The target was 50S ribosomal protein L17 of Candidatus Nasuia deltocephalinicola, a component of the large ribosomal subunit. The sequence used was: MRHYFKFRSFGSSNSYRKSLFINLCNCLIKYEFLNIGLLKAKELKIFLEPIITISKNYSNFNFKFLYKKIKNIDTIFKLFKIIGPRYVFKNGGYLKIYKNGFRKGDNSSTCIISFV

Its binding site was a largely helical surface, addressed by a 73-residue minibinder with the starting sequence: MSIAEVLTKLVEKADLSPDDREILQAFVKYLERIEKSGASKEEIVEIAEFAIEFLKQNGLYELARQLSKAVKQ

Predicted structure:
Amino acid sequence: MRHYFKFRSFGSSNSYRKSLFINLCNCLIKYEFLNIGLLKAKELKIFLEPIITISKNYSNFNFKFLYKKIKNIDTIFKLFKIIGPRYVFKNGGYLKIYKNGFRKGDNSSTCIISFV
Amino acid sequence: MSIAEVLTKLVEKADLSPDDREILQAFVKYLERIEKSGASKEEIVEIAEFAIEFLKQNGLYELARQLSKAVKQ
Repeated sequence: MRHYFKFRSFGSSNSYRKSLFINLCNCLIKYEFLNIGLLKAKELKIFLEPIITISKNYSNFNFKFLYKKIKNIDTIFKLFKIIGPRYVFKNGGYLKIYKNGFRKGDNSSTCIISFV
Repeated sequence: MSIAEVLTKLVEKADLSPDDREILQAFVKYLERIEKSGASKEEIVEIAEFAIEFLKQNGLYELARQLSKAVKQ
């Protein structure tokens, strides 16, 4: 019966949305620069700022914590090897959002989010 | 034997929680990828040292010693 296929798809939209968000997180950490919508940039900043704070201090606990949130080993290694040490003397404010201002259409809400 | 192969065999023998096994398997896959792409010895050693520390903090000191020996080889 086709109803058991409903159970398989029941959680996929929520999982899909989380997967897209995590992919944006991975891209931001990889390229250190993204041009995206303002609301999404604010969402990324709120999510990633605590993660960057945790990445300053390597421990198995912190590694396991970040791995459960992100699941991308490349991202986790870059956080611990490069990003965390870069900001060890800074308390928050690792990411900044630069609004693109007016585009030719005047109604753009896009921005650039990057590491400071 | 490559560092990824050494770690693979150590992980197979280890008594690990599913979460810890998943993490060590991710280390293996990362090491395999960078070894095949010609990563420097320094880069390989750096990643292997994360794995060594992970094993130590899980109380797997003999496995950490064996991996450390392979890294120094």

On the target, Phe63, Tyr67, Ile73, Ile76, Phe77 and Phe80 formed a hydrophobic patch, accompanied by polar Tyr58, Ser59 and Asn60 and charged Lys64, Lys71, Asp74 and Lys81. The binder met this surface with helices 2 and 3. All structures and outcomes were computed, reflecting predicted interface quality with no experimental support. Each variant was made from, and compared with, the best design so far, termed the working design.

The substitution T8K, in binder helix 1, was assessed, and the variant was predicted to outperform the starting design. Neither threonine nor lysine made lasting contact with the target. Elsewhere, binder Phe50 gained contact with target Phe63 and Ile76, and binder Glu53 formed a salt bridge with target Lys81, while some packing on target Phe77 and Lys81 was lost. How the remote substitution produced this was unclear. T8K was carried forward.

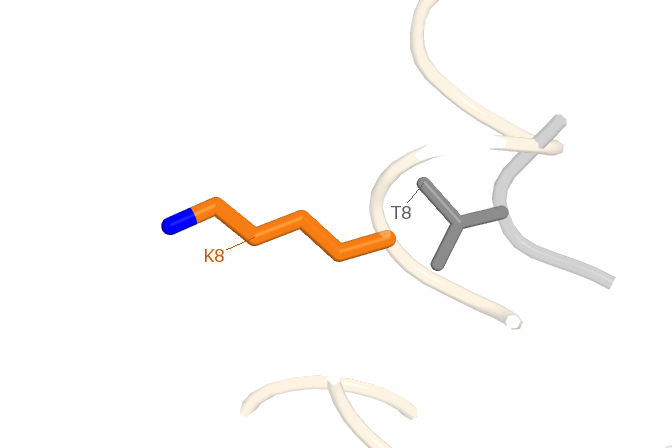
T8K, with no target residue near enough to draw; close-ups show the old side chain in gray, the new in orange and target residues in blue. Here and below, any dashes link polar atoms that lie close in one sampled model; the text goes by what most predictions agree on, which may be fewer bonds.

The predicted affinity of the Q57E variant, altered in helix 3, came out far behind that of the working design. Glutamine had rested against target Tyr58, whereas glutamate lay against target Asn60 and hydrogen-bonded to its backbone. Despite some gains elsewhere, binder Phe50 lost target Phe63, Ile76 and Phe80, suggesting that a negative charge here unsettled the neighbouring hydrophobic packing.

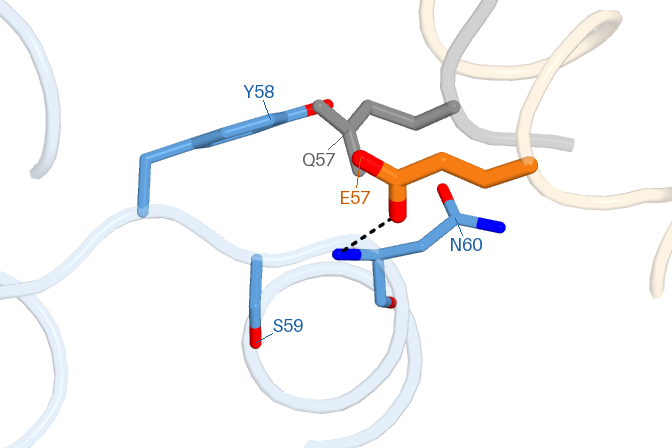
Q57E with target Tyr58, Ser59 and Asn60.

For predicted binding, D20N and I23V in helix 2, combined with F50Y in helix 3, were strongly detrimental. The variant could not be placed reliably on the target. The substitutions removed a charge paired with target Lys64, shortened a side chain touching target Phe63, Lys64 and Tyr67, and added a hydroxyl at the hydrophobic patch. This variant could not separate their effects.

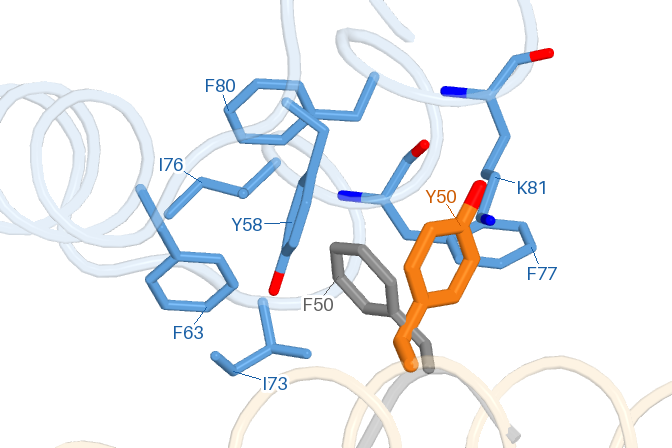
F50Y, laid onto the earlier design's pose, with target Tyr58, Phe63, Ile76 and Phe77.

The F27V variant was expected to bind about as well as the working design. In helix 2, binder Phe27 had contacted target Phe63 and Ile73; the pose shifted, and valine met target Phe77 instead. Binder Gln57 gained a hydrogen bond to target Asn60, while binder Phe50 lost some packing. The ring appeared replaceable by a smaller hydrophobic group, but the substitution was not retained.

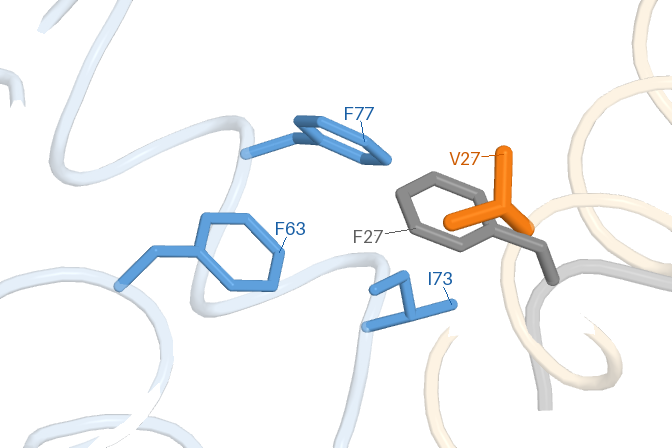
F27V with target Phe63, Ile73 and Phe77.

With A26V in helix 2 and F50L and N58Q in helix 3, computed affinity decreased sharply relative to the working design. Binder Val26 kept alanine's partners, target Tyr67 and Ile73. Binder Leu50 still reached target Tyr58 and Phe77 but lost Phe63, Ile76, Phe80 and Lys81. Binder Gln58 preserved the asparagine's hydrogen bond to target Asn60 but not that to Lys64. Poorer coverage of the patch was a plausible cause, although no substitution was isolated.

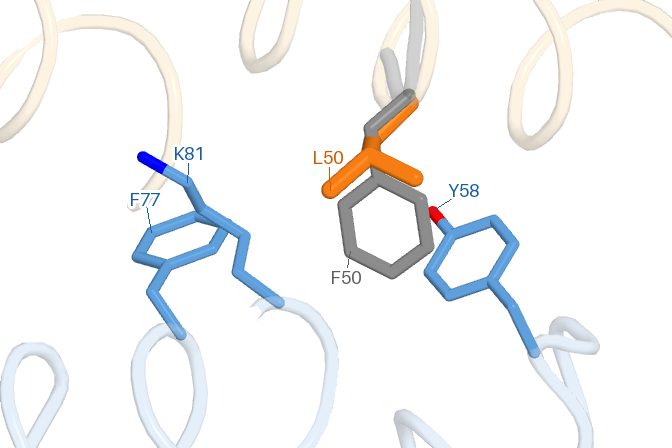
F50L, with the old binder laid onto the new pose, beside target Tyr58, Phe77 and Lys81.

When Q57M was assessed, the binder was predicted to outperform the working design. Where glutamine had touched only target Tyr58, methionine extended from helix 3 across Tyr58, Ser59, Asn60 and Phe63. Binder Glu53 also gained a hydrogen bond to target Tyr58, although binder Phe50 lost target Phe80. An uncharged, less polar side chain probably suited this partly aromatic edge of the site. Q57M joined T8K in the working design.

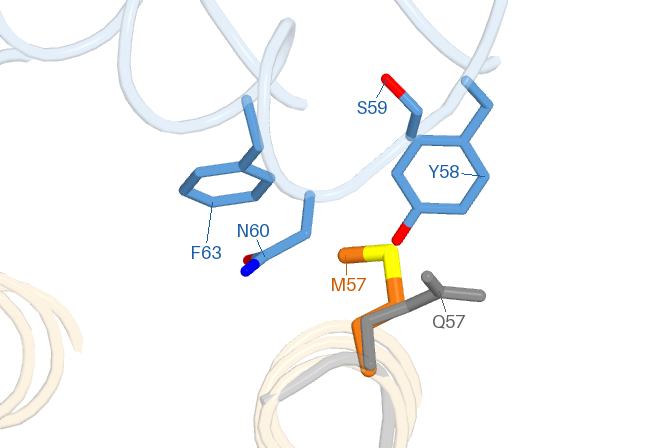
Q57M with target Tyr58, Ser59, Asn60 and Phe63.

The modelled affinity of the variant combining Y30T, V45A and I47M came out ahead of the working design's. In binder helix 2, Thr30 kept tyrosine's contact with target Ile73 but gave up Asp74. In helix 3, position 45 had no stable target contact before or after, while Met47 added target Ile73 to the existing contact with Phe77. The longer methionine may have filled room left by the tyrosine, but credit could not be assigned individually. All three were carried forward.

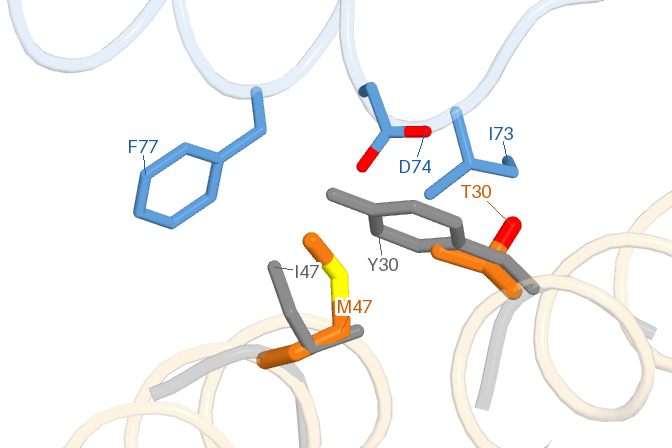
Y30T and I47M with target Ile73, Asp74 and Phe77.

Together, E22Y and F27E in helix 2 and M47Y in helix 3 were highly detrimental to predicted binding. No dependable binding mode emerged. The variant lacked the glutamate that had paired with target Lys71, carried a carboxylate where a ring had met target Phe63 and Ile73, and had a bulkier, stiffer residue where methionine had met target Ile73 and Phe77. Burying a charge is usually costly, but any of the three could have contributed.

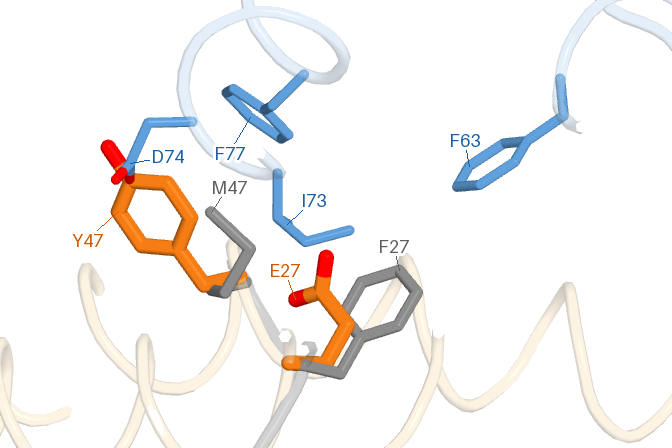
M47Y and F27E, laid onto the earlier design's pose, with target Phe63, Ile73, Asp74 and Phe77.

The I23K variant was expected to bind far less avidly than the working design. From helix 2, binder Ile23 had nestled among target Phe63, Lys64 and Tyr67; with lysine there, the complex could not be modelled with confidence. A positive charge was probably ill suited to a partly buried position between aromatic rings and beside another lysine.

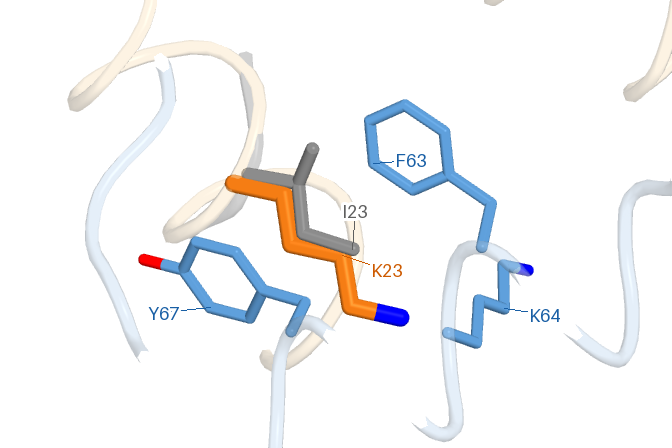
I23K, laid onto the earlier design's pose, with target Phe63, Lys64 and Tyr67.

With R33Y in binder helix 2, predicted affinity roughly matched that of the working design. Arginine had formed a salt bridge with target Asp74, whereas tyrosine found no lasting partner. The ion pair therefore seemed to contribute little, as is common when water competes for both charges. The working design kept Arg33.

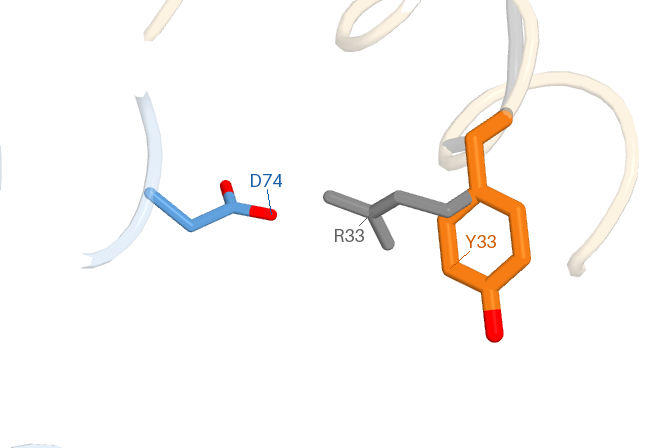
R33Y with target Asp74.

F50Y was assessed alone, and the binder was predicted to underperform the working design by a wide margin. From helix 3, binder Phe50 had contacted target Tyr58, Phe63, Ile73, Ile76, Phe77 and Lys81; tyrosine kept only the aromatic partners. Binder Glu53 also lost its hydrogen bond to target Tyr58 and its salt bridge with Lys81. The hydroxyl was probably hard to accommodate in this nonpolar setting, which may also have affected the earlier variant containing F50Y.

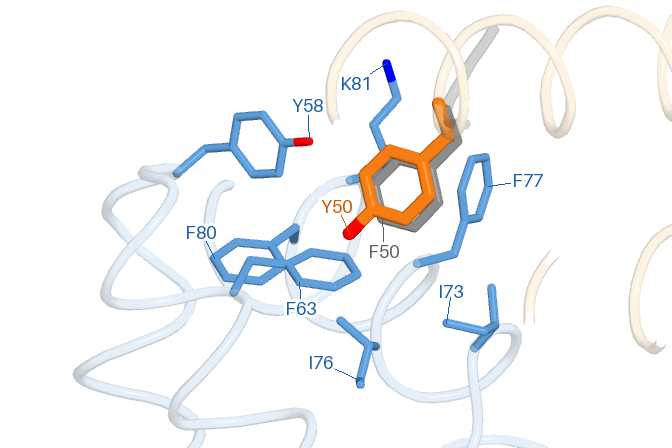
F50Y with target Tyr58, Phe63, Ile73, Ile76, Phe77 and Lys81.

Set against the working design, the F50W variant came out behind in computed affinity. Tryptophan preserved most of phenylalanine's packing and hydrogen-bonded to target Tyr58, but no longer reached target Lys81. Binder Glu53 again lost its polar links to those residues, and binder Met57 left target Ser59. The larger ring appeared to cover the patch at the expense of its neighbours in helix 3.

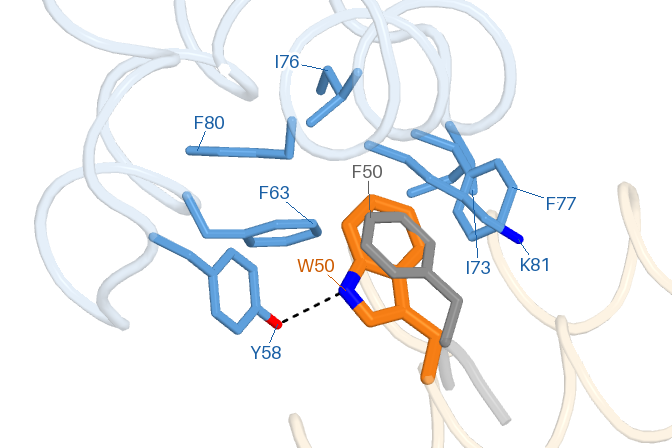
F50W with target Tyr58, Phe63, Ile73, Ile76, Phe77 and Lys81.

For modelled binding, R33L in helix 2 with F54V and N58Y in helix 3 was strongly detrimental. Binder Leu33 lost the salt bridge with target Asp74, and binder Val54 kept target Phe63 but lost Lys64. The binder's new Tyr58 leaned on target Asn60 and Lys64 without the hydrogen bonds that asparagine had made. Since R33Y had shed the same salt bridge without evident cost, the helix 3 substitutions were the likelier causes, though neither was tested alone.

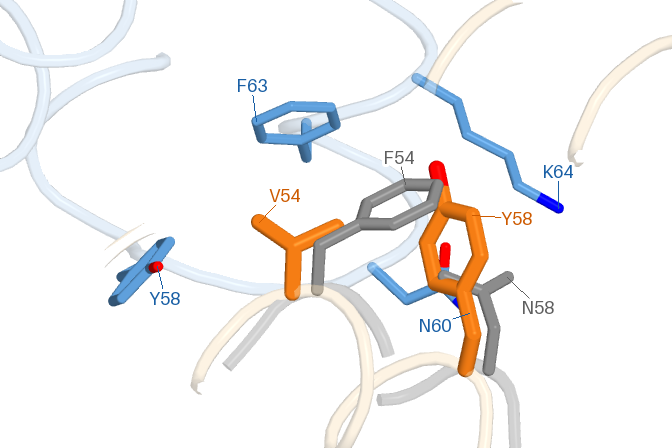
Binder substitutions N58Y and F54V with target Tyr58, Asn60, Phe63 and Lys64.

The F50V variant was predicted to bind less avidly than the working design. Of phenylalanine's partners, valine reached only target Phe77, and binder Ile23 and Met57 both lost target Phe63. Valine was presumably too short to span the patch. Its penalty was nevertheless smaller than tyrosine's, suggesting that lost packing was easier to tolerate here than an added hydroxyl.

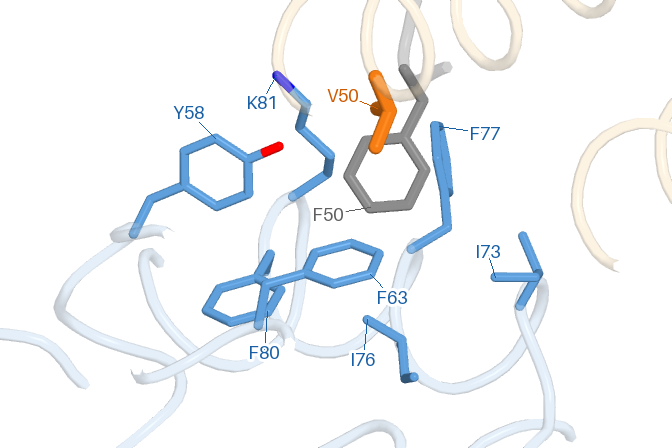
F50V with target Tyr58, Phe63, Ile73, Ile76, Phe77 and Lys81.

With R33K on the binder, computed affinity was about level with that of the working design. Lysine kept the positive charge in helix 2 and the salt bridge with target Asp74. Together with R33Y, this pointed to a tolerant position. The substitution was not adopted.

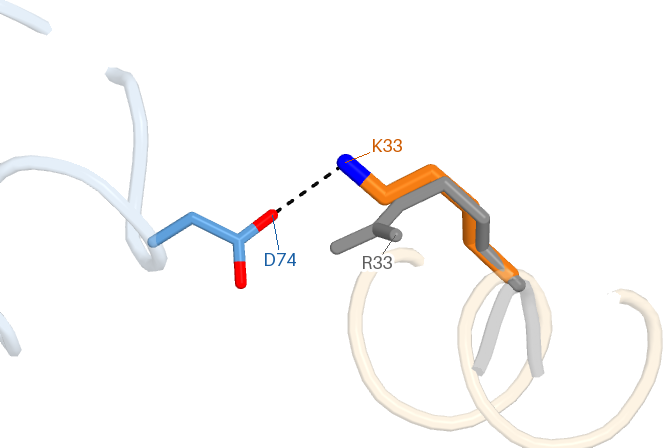
R33K with target Asp74.

On assessment of M57H, the binder was predicted to perform much like the working design. Histidine in helix 3 touched only target Tyr58, giving up Ser59, Asn60 and Phe63. Binder Phe50 exchanged target Ile73 for Phe80, and binder Glu53 lost its hydrogen bond to target Tyr58. Methionine's wider reach thus appeared dispensable, and contacts alone did not explain its advantage over glutamine. Met57 was retained.

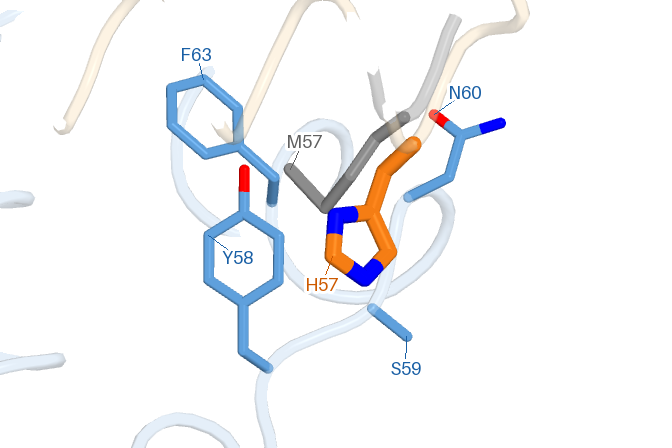
M57H with target Tyr58, Ser59, Asn60 and Phe63.

The predicted affinity of the I23Q variant fell behind that of the working design. Glutamine in helix 2 stayed against target Lys64 and Tyr67 and hydrogen-bonded to the lysine, but lost Phe63. Binder Phe54 and Met57 also parted from target Lys64 and Phe63, respectively. The new hydrogen bond apparently did not repay the lost hydrophobic packing, although the neutral amide was less damaging than lysine had been.

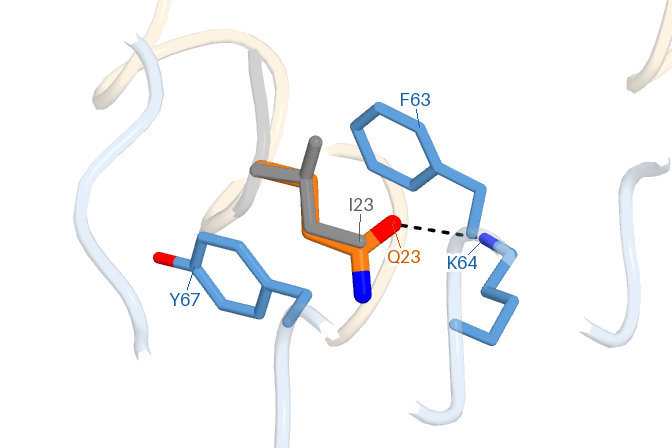
I23Q with target Phe63, Lys64 and Tyr67.

Combining A26L and F27Q in helix 2 with F50L in helix 3 was severely detrimental to predicted binding. No trustworthy arrangement of the complex was obtained. Crowding against target Tyr67 and Ile73, added polarity beside target Phe63, and removal of the binder's central ring were all plausible causes that could not be distinguished.

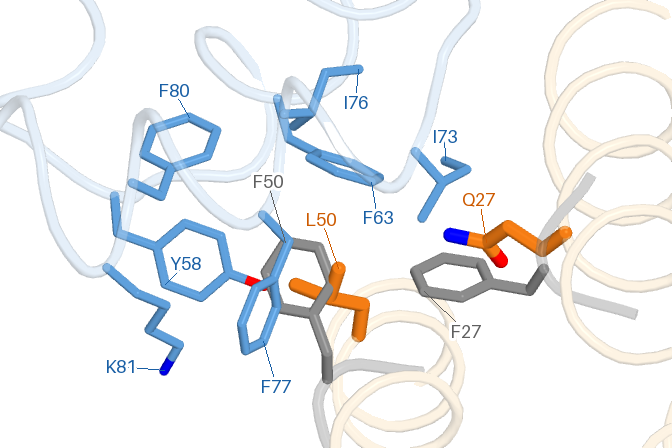
F50L and F27Q, laid onto the earlier design's pose, with target Tyr58, Phe63, Ile73 and Phe77.

The best design overall carried T8K, Y30T, V45A, I47M and Q57M. Its interface was modelled with confidence, and it was predicted to bind far better than the starting design. Its sequence was: MSIAEVLKKLVEKADLSPDDREILQAFVKTLERIEKSGASKEEIAEMAEFAIEFLKMNGLYELARQLSKAVKQ

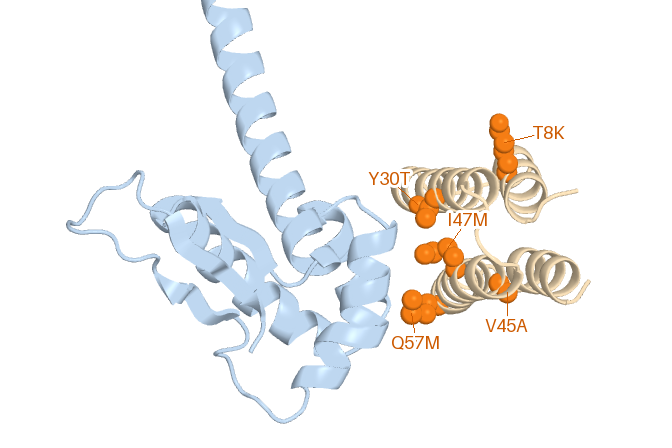
The final complex, with the target in pale blue, the binder in pale orange and side chains that differ from the start as orange spheres.

Taken together, the predictions favored a binder that covered the target's hydrophobic patch with closely fitting nonpolar side chains. The clearest preferences were phenylalanine at binder position 50, where tyrosine, tryptophan and valine all fell short, and isoleucine over lysine or glutamine at position 23, against target Phe63 and Tyr67. Binder position 57, beside target Tyr58, was best served by methionine or histidine, and position 27 accepted phenylalanine or valine. Binder Ala26, Thr30, Met47 and Phe54 completed the packing, although they were varied only in combinations, and Lys8 helped from outside the interface for reasons that remained unclear.

Around this core, the favored design paired binder Asp20, Glu22 and Glu53 with target Lys64, Lys71 and Lys81, respectively, and hydrogen-bonded binder Asn58 to target Asn60 and Lys64. The individual value of those links was not established, while the salt bridge from binder position 33 appeared optional. The predictions argued against a polar or charged residue at binder position 23, a negative charge at 57, and an added hydroxyl or a marked change of size at 50.